# Shaping an antibody interface against ribonuclease VapC

The target was ribonuclease VapC from Treponema: MKAIYLLDTNVISEFAKKIPNEHVLERYYANETRCAIPAVVWQELIYGLEKMPEGKGRCIVADAIENLRSNMDIIPYDAFAAGICGELLARCDAAGTPSSYADTQIAAIAVANNMILVTHNERDFAALCKISMLKIEDWAR

The starting antibody Fv was: VH: QVQLQQSGPELEKPGASVKISCKASGYTFTDYAINWVKQSHGKSLEWIGLIFPEDGASSYNQKFRGKATLTVDKSSSTAYMDLLSLTSEDSAVYFCARRGDDSVGAGYWGSGTPVTVSS VL: DIELTQSPAIMSASPGEKVTMTCSASSSVNRVHWYQQKSGTSPKRWIYDASTLTSGVPGRFSGSGSGNSYSLTISSVEAEDDATYYCQQSFKTPLTFGSGTKVEIK

Folding the sequences together gives this model.
Amino acid sequence: MKAIYLLDTNVISEFAKKIPNEHVLERYYANETRCAIPAVVWQELIYGLEKMPEGKGRCIVADAIENLRSNMDIIPYDAFAAGICGELLARCDAAGTPSSYADTQIAAIAVANNMILVTHNERDFAALCKISMLKIEDWAR
Amino acid sequence: QVQLQQSGPELEKPGASVKISCKASGYTFTDYAINWVKQSHGKSLEWIGLIFPEDGASSYNQKFRGKATLTVDKSSSTAYMDLLSLTSEDSAVYFCARRGDDSVGAGYWGSGTPVTVSS
Amino acid sequence: DIELTQSPAIMSASPGEKVTMTCSASSSVNRVHWYQQKSGTSPKRWIYDASTLTSGVPGRFSGSGSGNSYSLTISSVEAEDDATYYCQQSFKTPLTFGSGTKVEIK
């Protein structure tokens, strides 16, 4: 089954929260065979986990990450995505609405693979949506 | 006020199929998943699956794959569950349910649809 | 699948007694929800996110716990509390319920 949804860090972090947004959970459960993780987001998850002190909280987060990892592919940031990312960065600069490298890399992976980016932070991607074919959905509503 | 109105009791023979309805009112039907739950007499609750009405995306407990099929009709704000190839083990009460908003705190359940499979 | 084990399966209490029931998960979860079901009726979400009472639930009810161990406590039972109480996890599919604790008020 080919994935159509690419999950941002803030969506994935819901699964480790004590009080997650249940709309996000239900949308994921309905689409779990159609979701993937961008490599840049995987990097952010591992960095966040490695910064946590040992304890119950770290174990919960590690288990949540591993459960998602076992169910989803990680989509690489390859040369094709990098080329798209360079173009998107330049277009955002030219439009006077610069975008961060991390956000633009995530968007480039989505565009390169014709996927829909799922995120709670539509504001962070609004400029990218205007200058590209990036499609986003907010499952937190 | 959120309401989930379920269809009435069903009495069926083994091998038959049944379609249970769950009509939603009091909220935007397409904004929330509908969950389905089985309760056999004297036993615990079993989650069957859920369906998200906006796009019909659905997920099933593996135990019920091939047994249950979830659909929606957005024009009537109604969710459906089809149970196929009924056996006596399918005799139960079937509930539809919607999750509440975390900030306001109430889940919503239908009244239940009893299904009895005689043999 | 995450198994939820409730204990005890059945308990009796007299009005005014404090009762506590437990819900043990086979692996850690972030929270559980509790449902009250009276005979012949639909379940009602009673406590959600481990400790938050549903609107209209009497203050004598409380929930606590984290990880793989959760509890529901009734500080002073009343006749209307006669019901079966189920815990449920929403951390991992399939979503699962405990087998229930039936509370009988003498």
């Amino acid at each position: 089954m080919k994935a159509i949804y690419l999950l941002d860090t803030n969506v994935i972090s819901e699964f480790a929260k004590k009080i997650p947004n249940e709309h996000v959970l239900e949308r994921y459960y309905a689409n779990e065979t159609r979701c993937a993780i961008p490599a840049v987001v995987w990097q952010e998850l591992i960095y966040g986990l490695e910064k946590m002190p040992e304890g119950k909280g770290r174990c919960i987060v590690a288990d949540a990450i591993e459960n998602l990892r076992s169910n989803m592919d990680i989509i690489p940031y390859d040369a094709f995505a990098a080329g798209i990312c360079g173009e998107l960065l330049a277009r955002c600069d030219a439009a006077g609405t610069p975008s961060s490298y991390a956000d633009t890399q995530i968007a480039a992976i989505a565009v390169a693979n014709n996927m829909i980016l799922v995120t709670h932070n539509e504001r962070d991607f609004a400029a990218l949506c205007k200058i590209s074919m990036l499609k986003i959905e907010d499952w937190a509503r | 006020q959120v309401q989930l109105q379920q269809s009435g009791p069903e009495l069926e023979k083994p091998g038959a199929s049944v379609k249970i309805s769950c009509k939603a009112s009091g909220y935007t039907f397409t904004d929330y998943a509908i969950n389905w739950v089985k309760q056999s007499h004297g036993k615990s609750l079993e989650w069957i699956g859920l369906i998200f009405p906006e796009d019909g995306a659905s997920s099933y407990n593996q135990k019920f794959r091939g047994k249950a099929t979830l659909t929606v009709d957005k024009s009537s704000s109604t969710a459906y569950m089809d149970l196929l190839s009924l056996t006596s083990e399918d005799s139960a009460v079937y509930f539809c349910a919607r999750r509440g908003d975390d900030s306001v705190g109430a889940g919503y359940w239908g009244s239940g649809t009893p299904v009895t499979v005689s043999s | 699948d995450i198994e939820l084990t409730q204990s005890p399966a059945i308990m009796s209490a007299s009005p005014g007694e404090k009762v506590t029931m437990t819900c043990s998960a086979s692996s850690s979860v972030n929270r559980v929800h509790w449902y009250q079901q009276k005979s012949g009726t639909s379940p009602k979400r009673w406590i959600y996110d481990a400790s938050t009472l549903t609107s209209g639930v009497p203050g004598r009810f409380s929930g606590s716990g984290s990880g793989n161990s959760y509890s529901l406590t009734i500080s002073s039972v009343e006749a209307e509390d006669d019901a079966t109480y189920y815990c449920q996890q929403s951390f991992k599919t399939p979503l699962t319920f405990g087998s229930g604790t039936k509370v009988e008020i003498k």

Nothing here rests on a binding experiment; every structure and outcome is a prediction.

## The heavy-chain loops and their light-chain neighbours

The first candidate paired H:Leu50→Tyr with L:Asn30→Thr (H: and L: mark the heavy and light chains, target residues have no prefix, and each chain is numbered sequentially). With these swaps in place, the starting design, our baseline, was predicted to be much the better binder.

H:Leu50, in CDR-H2, had rested against target Tyr29 and Ala30, while L:Asn30, in CDR-L1, had hydrogen-bonded to the backbone of Lys17. The mutant could not be placed reliably on VapC. Tyrosine may have been too bulky, but either swap could have been responsible.

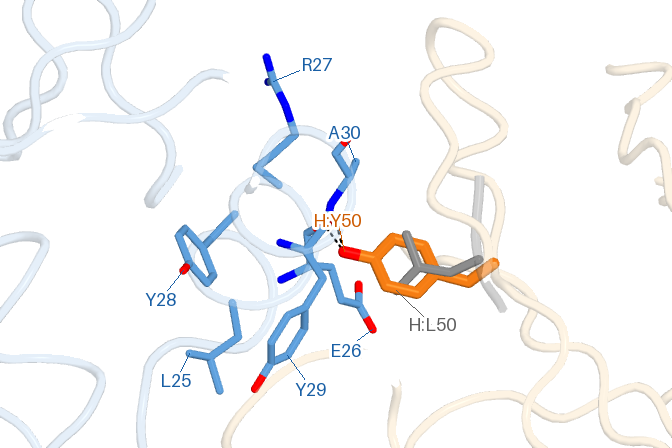
H:Leu50→Tyr near target Tyr29 and Ala30, with the old side chain in gray, the new one in orange and target residues in blue. Throughout, dashed lines are the polar contacts of just the one model drawn; the description keeps to bonds found in a majority of the models.

Next came H:Asp31→Tyr with H:Leu50→Phe. Honestly, this mutant looked like a big step backward in predicted binding. H:Asp31, in CDR-H1, had formed a salt bridge with Arg141, which a neutral tyrosine could not reproduce, and the leucine beside Tyr29 again gave way to a rigid ring. No dependable binding arrangement emerged, so lost charge and crowding were only plausible explanations.

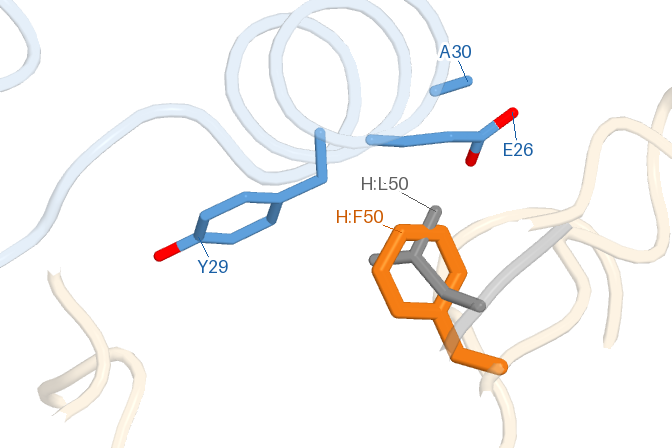
H:Leu50→Phe with target Glu26, Tyr29 and Ala30.

Combining H:Phe52→Glu with L:Asp49→Lys rendered the antibody far less potent at binding in the prediction. H:Phe52, in CDR-H2, had lain against Arg27. L:Asp49, in CDR-L2, had touched Ile19 and sat near the similarly charged Glu22.

On paper, both swaps offered the target an opposite charge, yet the modelled complex became uncertain. Perhaps the ring's broad surface mattered more than another acid beside Arg27, which already had H:Glu54 as a partner.

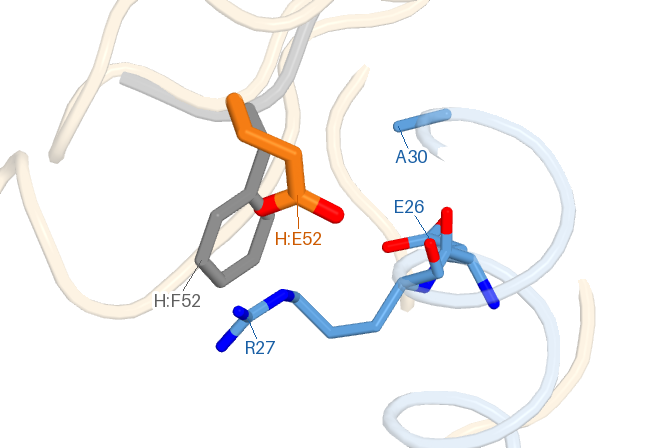
H:Phe52→Glu laid onto the baseline's pose, with target Glu26, Arg27 and Ala30.

Against a candidate carrying H:Asp102→Lys and L:Leu95→Ala, the baseline was expected to bind far better. H:Asp102, in CDR-H3, had only grazed Glu22, whereas L:Leu95, in CDR-L3, had pressed against Tyr29. Trimming leucine to alanine may have stripped hydrophobic cover from that ring. Without a trustworthy complex, there was no telling whether the lysine ever reached Glu22.

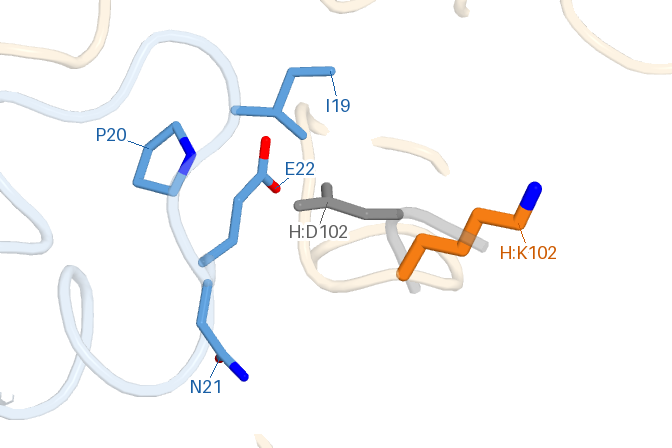
H:Asp102→Lys laid onto the baseline's pose, with target Ile19 through Glu22.

The H:Tyr32→Leu and H:Ala33→Pro mutant looked like a major setback for computed affinity. Of these CDR-H1 neighbours, H:Tyr32 had no consistent target contact, while little H:Ala33 had nestled against Glu26. Proline restricts the backbone and removes its amide hydrogen, so it may have distorted the loop, although the mutant's placement was too doubtful to show this.

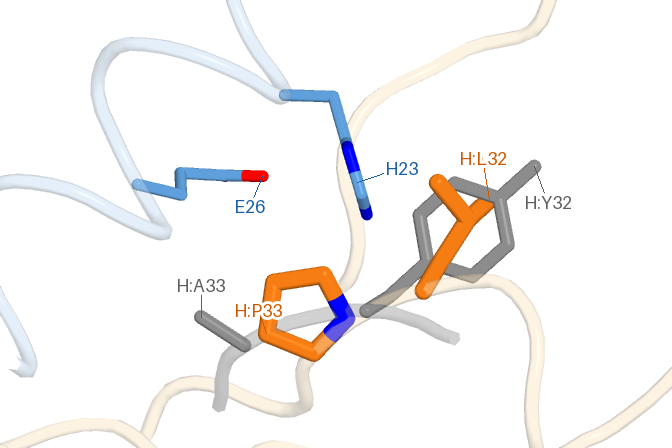
H:Ala33→Pro and H:Tyr32→Leu with target His23 and Glu26.

On its own, H:Leu50→Trp made the antibody a much weaker predicted binder. The leucine's fit against Tyr29 and Ala30 gave way to an unresolved interface. Tyrosine, phenylalanine and tryptophan had now all accompanied large losses here, suggesting too little room for a ring, though only tryptophan was tested alone. The starting design remained the baseline.

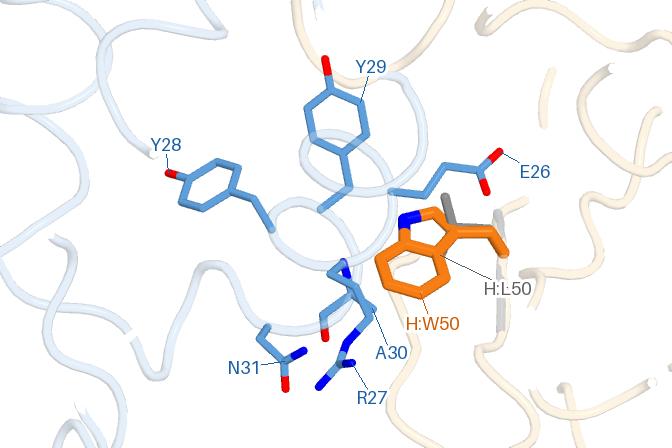
H:Leu50→Trp laid onto the baseline's pose, with target Glu26 through Asn31.

## CDR-L1 and the CDR3 loops

With L:Asn30→Tyr, the candidate was predicted to roughly match the baseline. Where asparagine had held the Lys17 backbone, the longer tyrosine met Ala16, Ile60 and Ala64 and hydrogen-bonded to the Ile60 backbone.

L:Arg31 picked up a bond to the Lys17 backbone and L:Phe91 reached Asn67, but L:Asp49 lost touch with Ile19. The gains and losses apparently cancelled, and the swap was not kept.

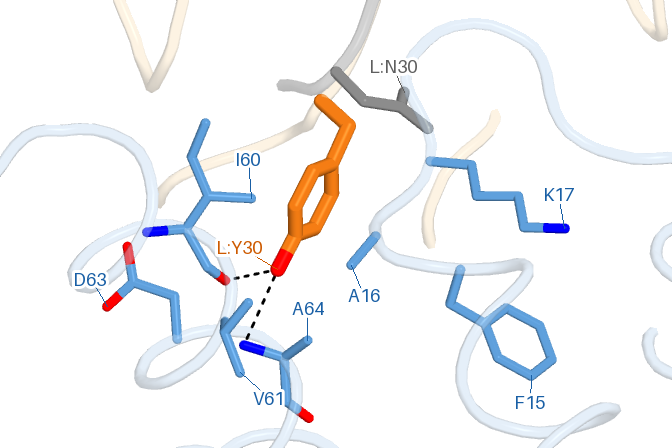
L:Asn30→Tyr among target Ala16, Lys17, Ile60 and Ala64.

The next candidate combined H:Val104→Met with L:Lys92→Ser. Honestly, it looked like a large improvement in modelled binding. The valine in CDR-H3 had made no lasting contact, but methionine lay against Glu22, Leu25, Glu26 and Tyr29. Its long, flexible side chain seemed to reach a helix face that valine could not.

In CDR-L3, L:Lys92 had leaned on Asn67, and serine only brushed Asn67 and Tyr29. Elsewhere, H:Phe52 gained contact with Glu26, the L:Ser28 backbone hydrogen-bonded to Asp63, and L:Asn30 bonded to the Phe15 backbone. Methionine offered the more obvious explanation, but neither swap was tested alone. Both entered the baseline.

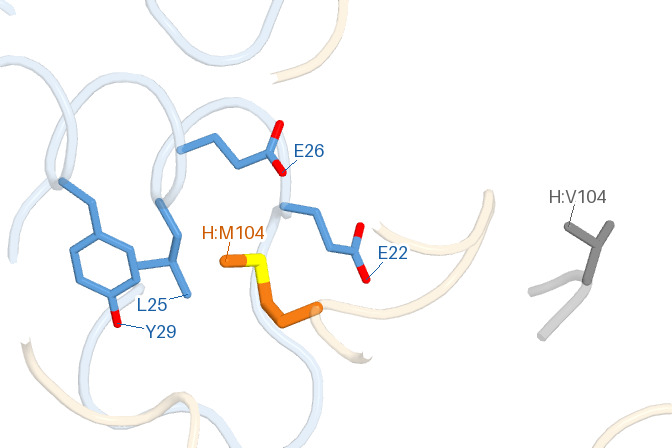
H:Val104→Met with target Glu22, Leu25, Glu26 and Tyr29, the old binder laid onto the new pose.

L:Ser90→Thr rendered the antibody more potent in predicted binding. This CDR-L3 residue hydrogen-bonded to Tyr29 through its backbone both before and after, so its own contacts did not explain the gain. Nearby, L:Leu95 regained its contact with Tyr29, hinting that the branched threonine helped settle the loop. The swap was carried forward.

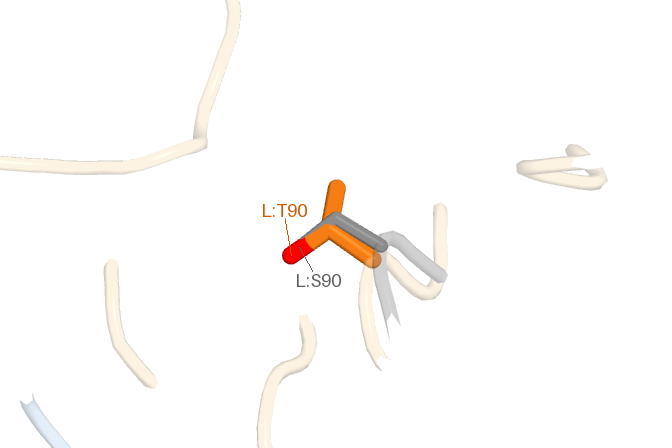
L:Ser90→Thr, with no target residue close enough to be drawn.

## CDR-H2 and the loops around target His23 to Asn31

Faced with H:Ser58→Asp plus H:Asp102→Phe, the baseline was computed to be the better binder by a wide margin. Old and new residues alike only skimmed the target, at Ala30 and Glu22 respectively, but H:Asp55 lost a hydrogen bond to Asn31. An extra acid near H:Glu54 and H:Asp55 might have unsettled CDR-H2, though the contacts hardly accounted for so large a drop.

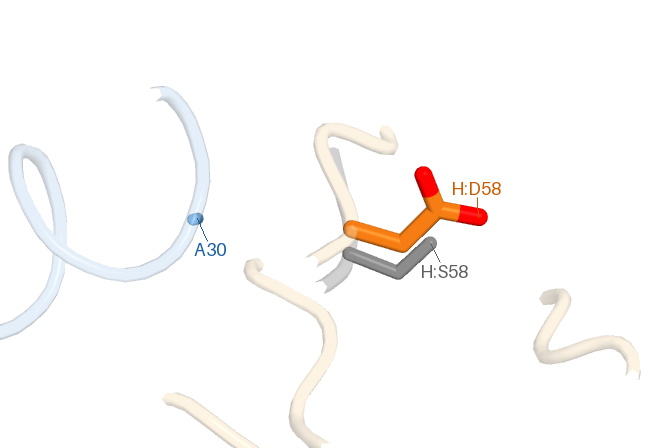
H:Ser58→Asp beside target Ala30.

The H:Phe52→Val mutant looked like a step backward in predicted affinity. Phenylalanine had spanned His23, Glu26 and Arg27, while the smaller valine reached only Arg27.

The H:Asp31 backbone gained a hydrogen bond to His23, but H:Asp55 let go of Asn31, H:Ala57 of Ala30, and the H:Ser103 backbone of Glu22. As with the earlier glutamate, removing the ring seemed to sacrifice useful coverage of the helix. Phenylalanine stayed.

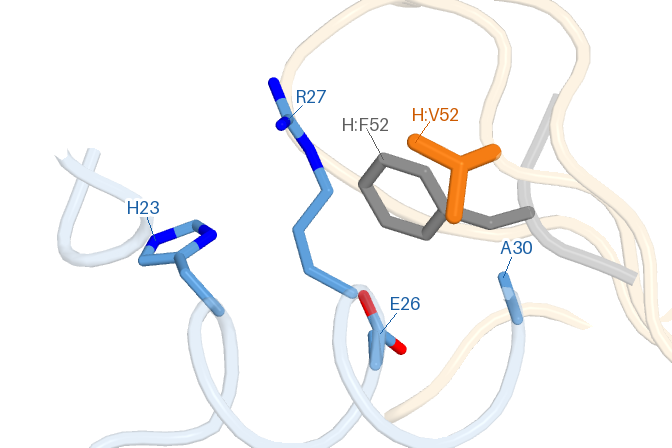
H:Phe52→Val with target His23, Glu26, Arg27 and Ala30.

Together, H:Asp31→Ile and L:Phe91→Arg left the antibody far less potent as a modelled binder. In this baseline, H:Asp31 had made only glancing contact with His23, Glu26 and Arg141. L:Phe91, in CDR-L3, had rested on Ala64 and bonded to Tyr29 through its backbone. Putting a charge against that nonpolar alanine may have been costly, but the complex was unreliable, and both candidates that removed H:Asp31 had fared badly.

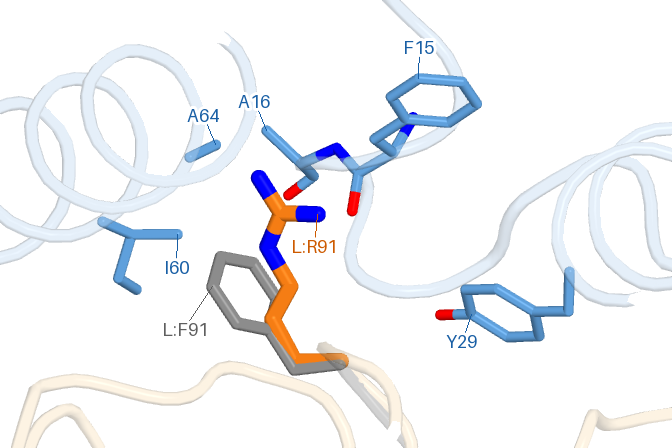
L:Phe91→Arg laid onto the baseline's pose, with target Phe15, Tyr29, Ile60 and Ala64.

A candidate with H:Ser59→Thr was expected to bind about as well as the baseline. Serine had hydrogen-bonded to the Tyr29 backbone and sat against Ala30. Threonine bonded to the backbones of both but gave up the Ala30 packing, while H:Ser58 gained a backbone-to-backbone bond with Ala30. Either small hydroxyl side chain appeared to serve, and serine was retained.

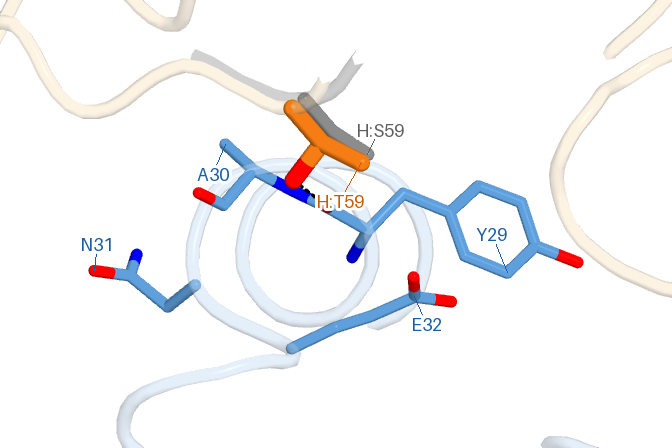
H:Ser59→Thr with target Tyr29 through Glu32.

## Around target Asp63, Tyr29 and Glu26

L:Asn30→Tyr then returned alongside L:Leu95→Phe, and this mutant looked like an improvement in predicted binding. Asparagine had been bonding to the Ala16 and Lys17 backbones and touching Ile60. Tyrosine instead lay along Ile60 and Asp63, hydrogen-bonding to the latter. L:Phe95 kept the leucine's contact with Tyr29, now between aromatic residues.

L:Arg31 traded its Lys17 bond for contact with Leu25, and the L:Phe91 backbone bonded to Asn67. H:Ser59 exchanged packing against Ala30 for a bond to its backbone, while H:Ser103 lost its bond to Glu22.

It was tempting to credit phenylalanine, since tyrosine alone had been a wash. But that test used an earlier baseline, where the tyrosine sat differently, so the gain belonged to the pair. Both were kept.

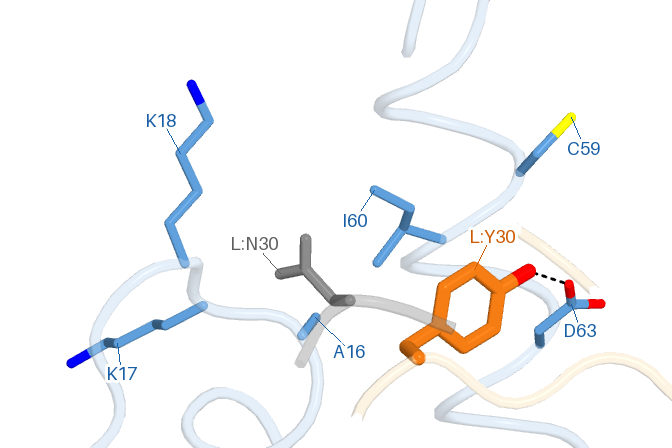
L:Asn30→Tyr with target Ala16, Lys17, Ile60 and Asp63.

H:Tyr32→Arg with H:Arg99→Lys rendered the antibody less potent in computed binding. H:Tyr32 had only grazed Glu26, and arginine there merely brushed His23 and Glu26. In CDR-H3, lysine still lay against Glu22 and Glu26, but H:Arg99's salt bridge to Glu26 was gone, as was the bond from H:Asp55 to Asn31. Arginine's reach and forked tip may have mattered beyond its charge, though the swaps were not separated. Neither was kept.

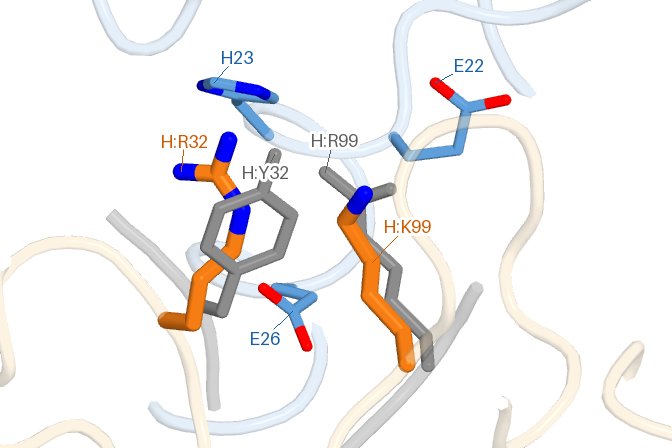
H:Arg99→Lys and H:Tyr32→Arg with target Glu22, His23 and Glu26.

## The interface as a whole

The best design carried H:Val104→Met, L:Asn30→Tyr, L:Ser90→Thr, L:Lys92→Ser and L:Leu95→Phe. Its interface was modelled with confidence, and it was predicted to bind far better than the start.

Its sequence was: VH: QVQLQQSGPELEKPGASVKISCKASGYTFTDYAINWVKQSHGKSLEWIGLIFPEDGASSYNQKFRGKATLTVDKSSSTAYMDLLSLTSEDSAVYFCARRGDDSMGAGYWGSGTPVTVSS VL: DIELTQSPAIMSASPGEKVTMTCSASSSVYRVHWYQQKSGTSPKRWIYDASTLTSGVPGRFSGSGSGNSYSLTISSVEAEDDATYYCQQTFSTPFTFGSGTKVEIK

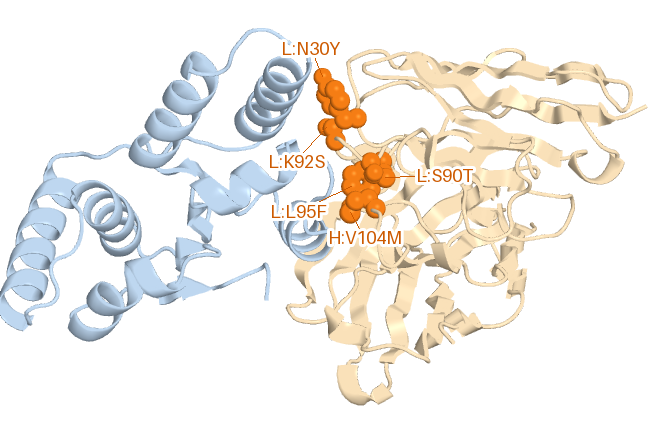
The final complex, with VapC in pale blue, the antibody in pale orange and side chains that differ from the start as orange spheres.

The predictions favored close coverage of the VapC helix from Glu22 to Asn31, especially Glu26 and Tyr29. That meant a long hydrophobic side chain at H:104, a broad ring at H:52, leucine at H:50 and a substantial nonpolar residue at L:95. Around them, H:Arg99 paired with Glu26, H:Glu54 and H:Asp55 with Arg27, and H:Asp31 with Arg141, while serine or threonine suited H:59.

On the light chain, the preferred design set aromatic residues at L:30 and L:91 against the helix from Ile60 to Asn67. It had threonine at L:90, with L:Ser92 hydrogen-bonding to Asn67 and L:Thr93 to Glu32.

The clearest things to avoid were a bulky ring at H:50 and loss of the ring at H:52. Paired swaps also cast doubt on proline at H:33, lysine at H:99, arginine at L:91, alanine at L:95, and replacing H:Asp31 or H:Asp102, even where those acids made only light contact with VapC.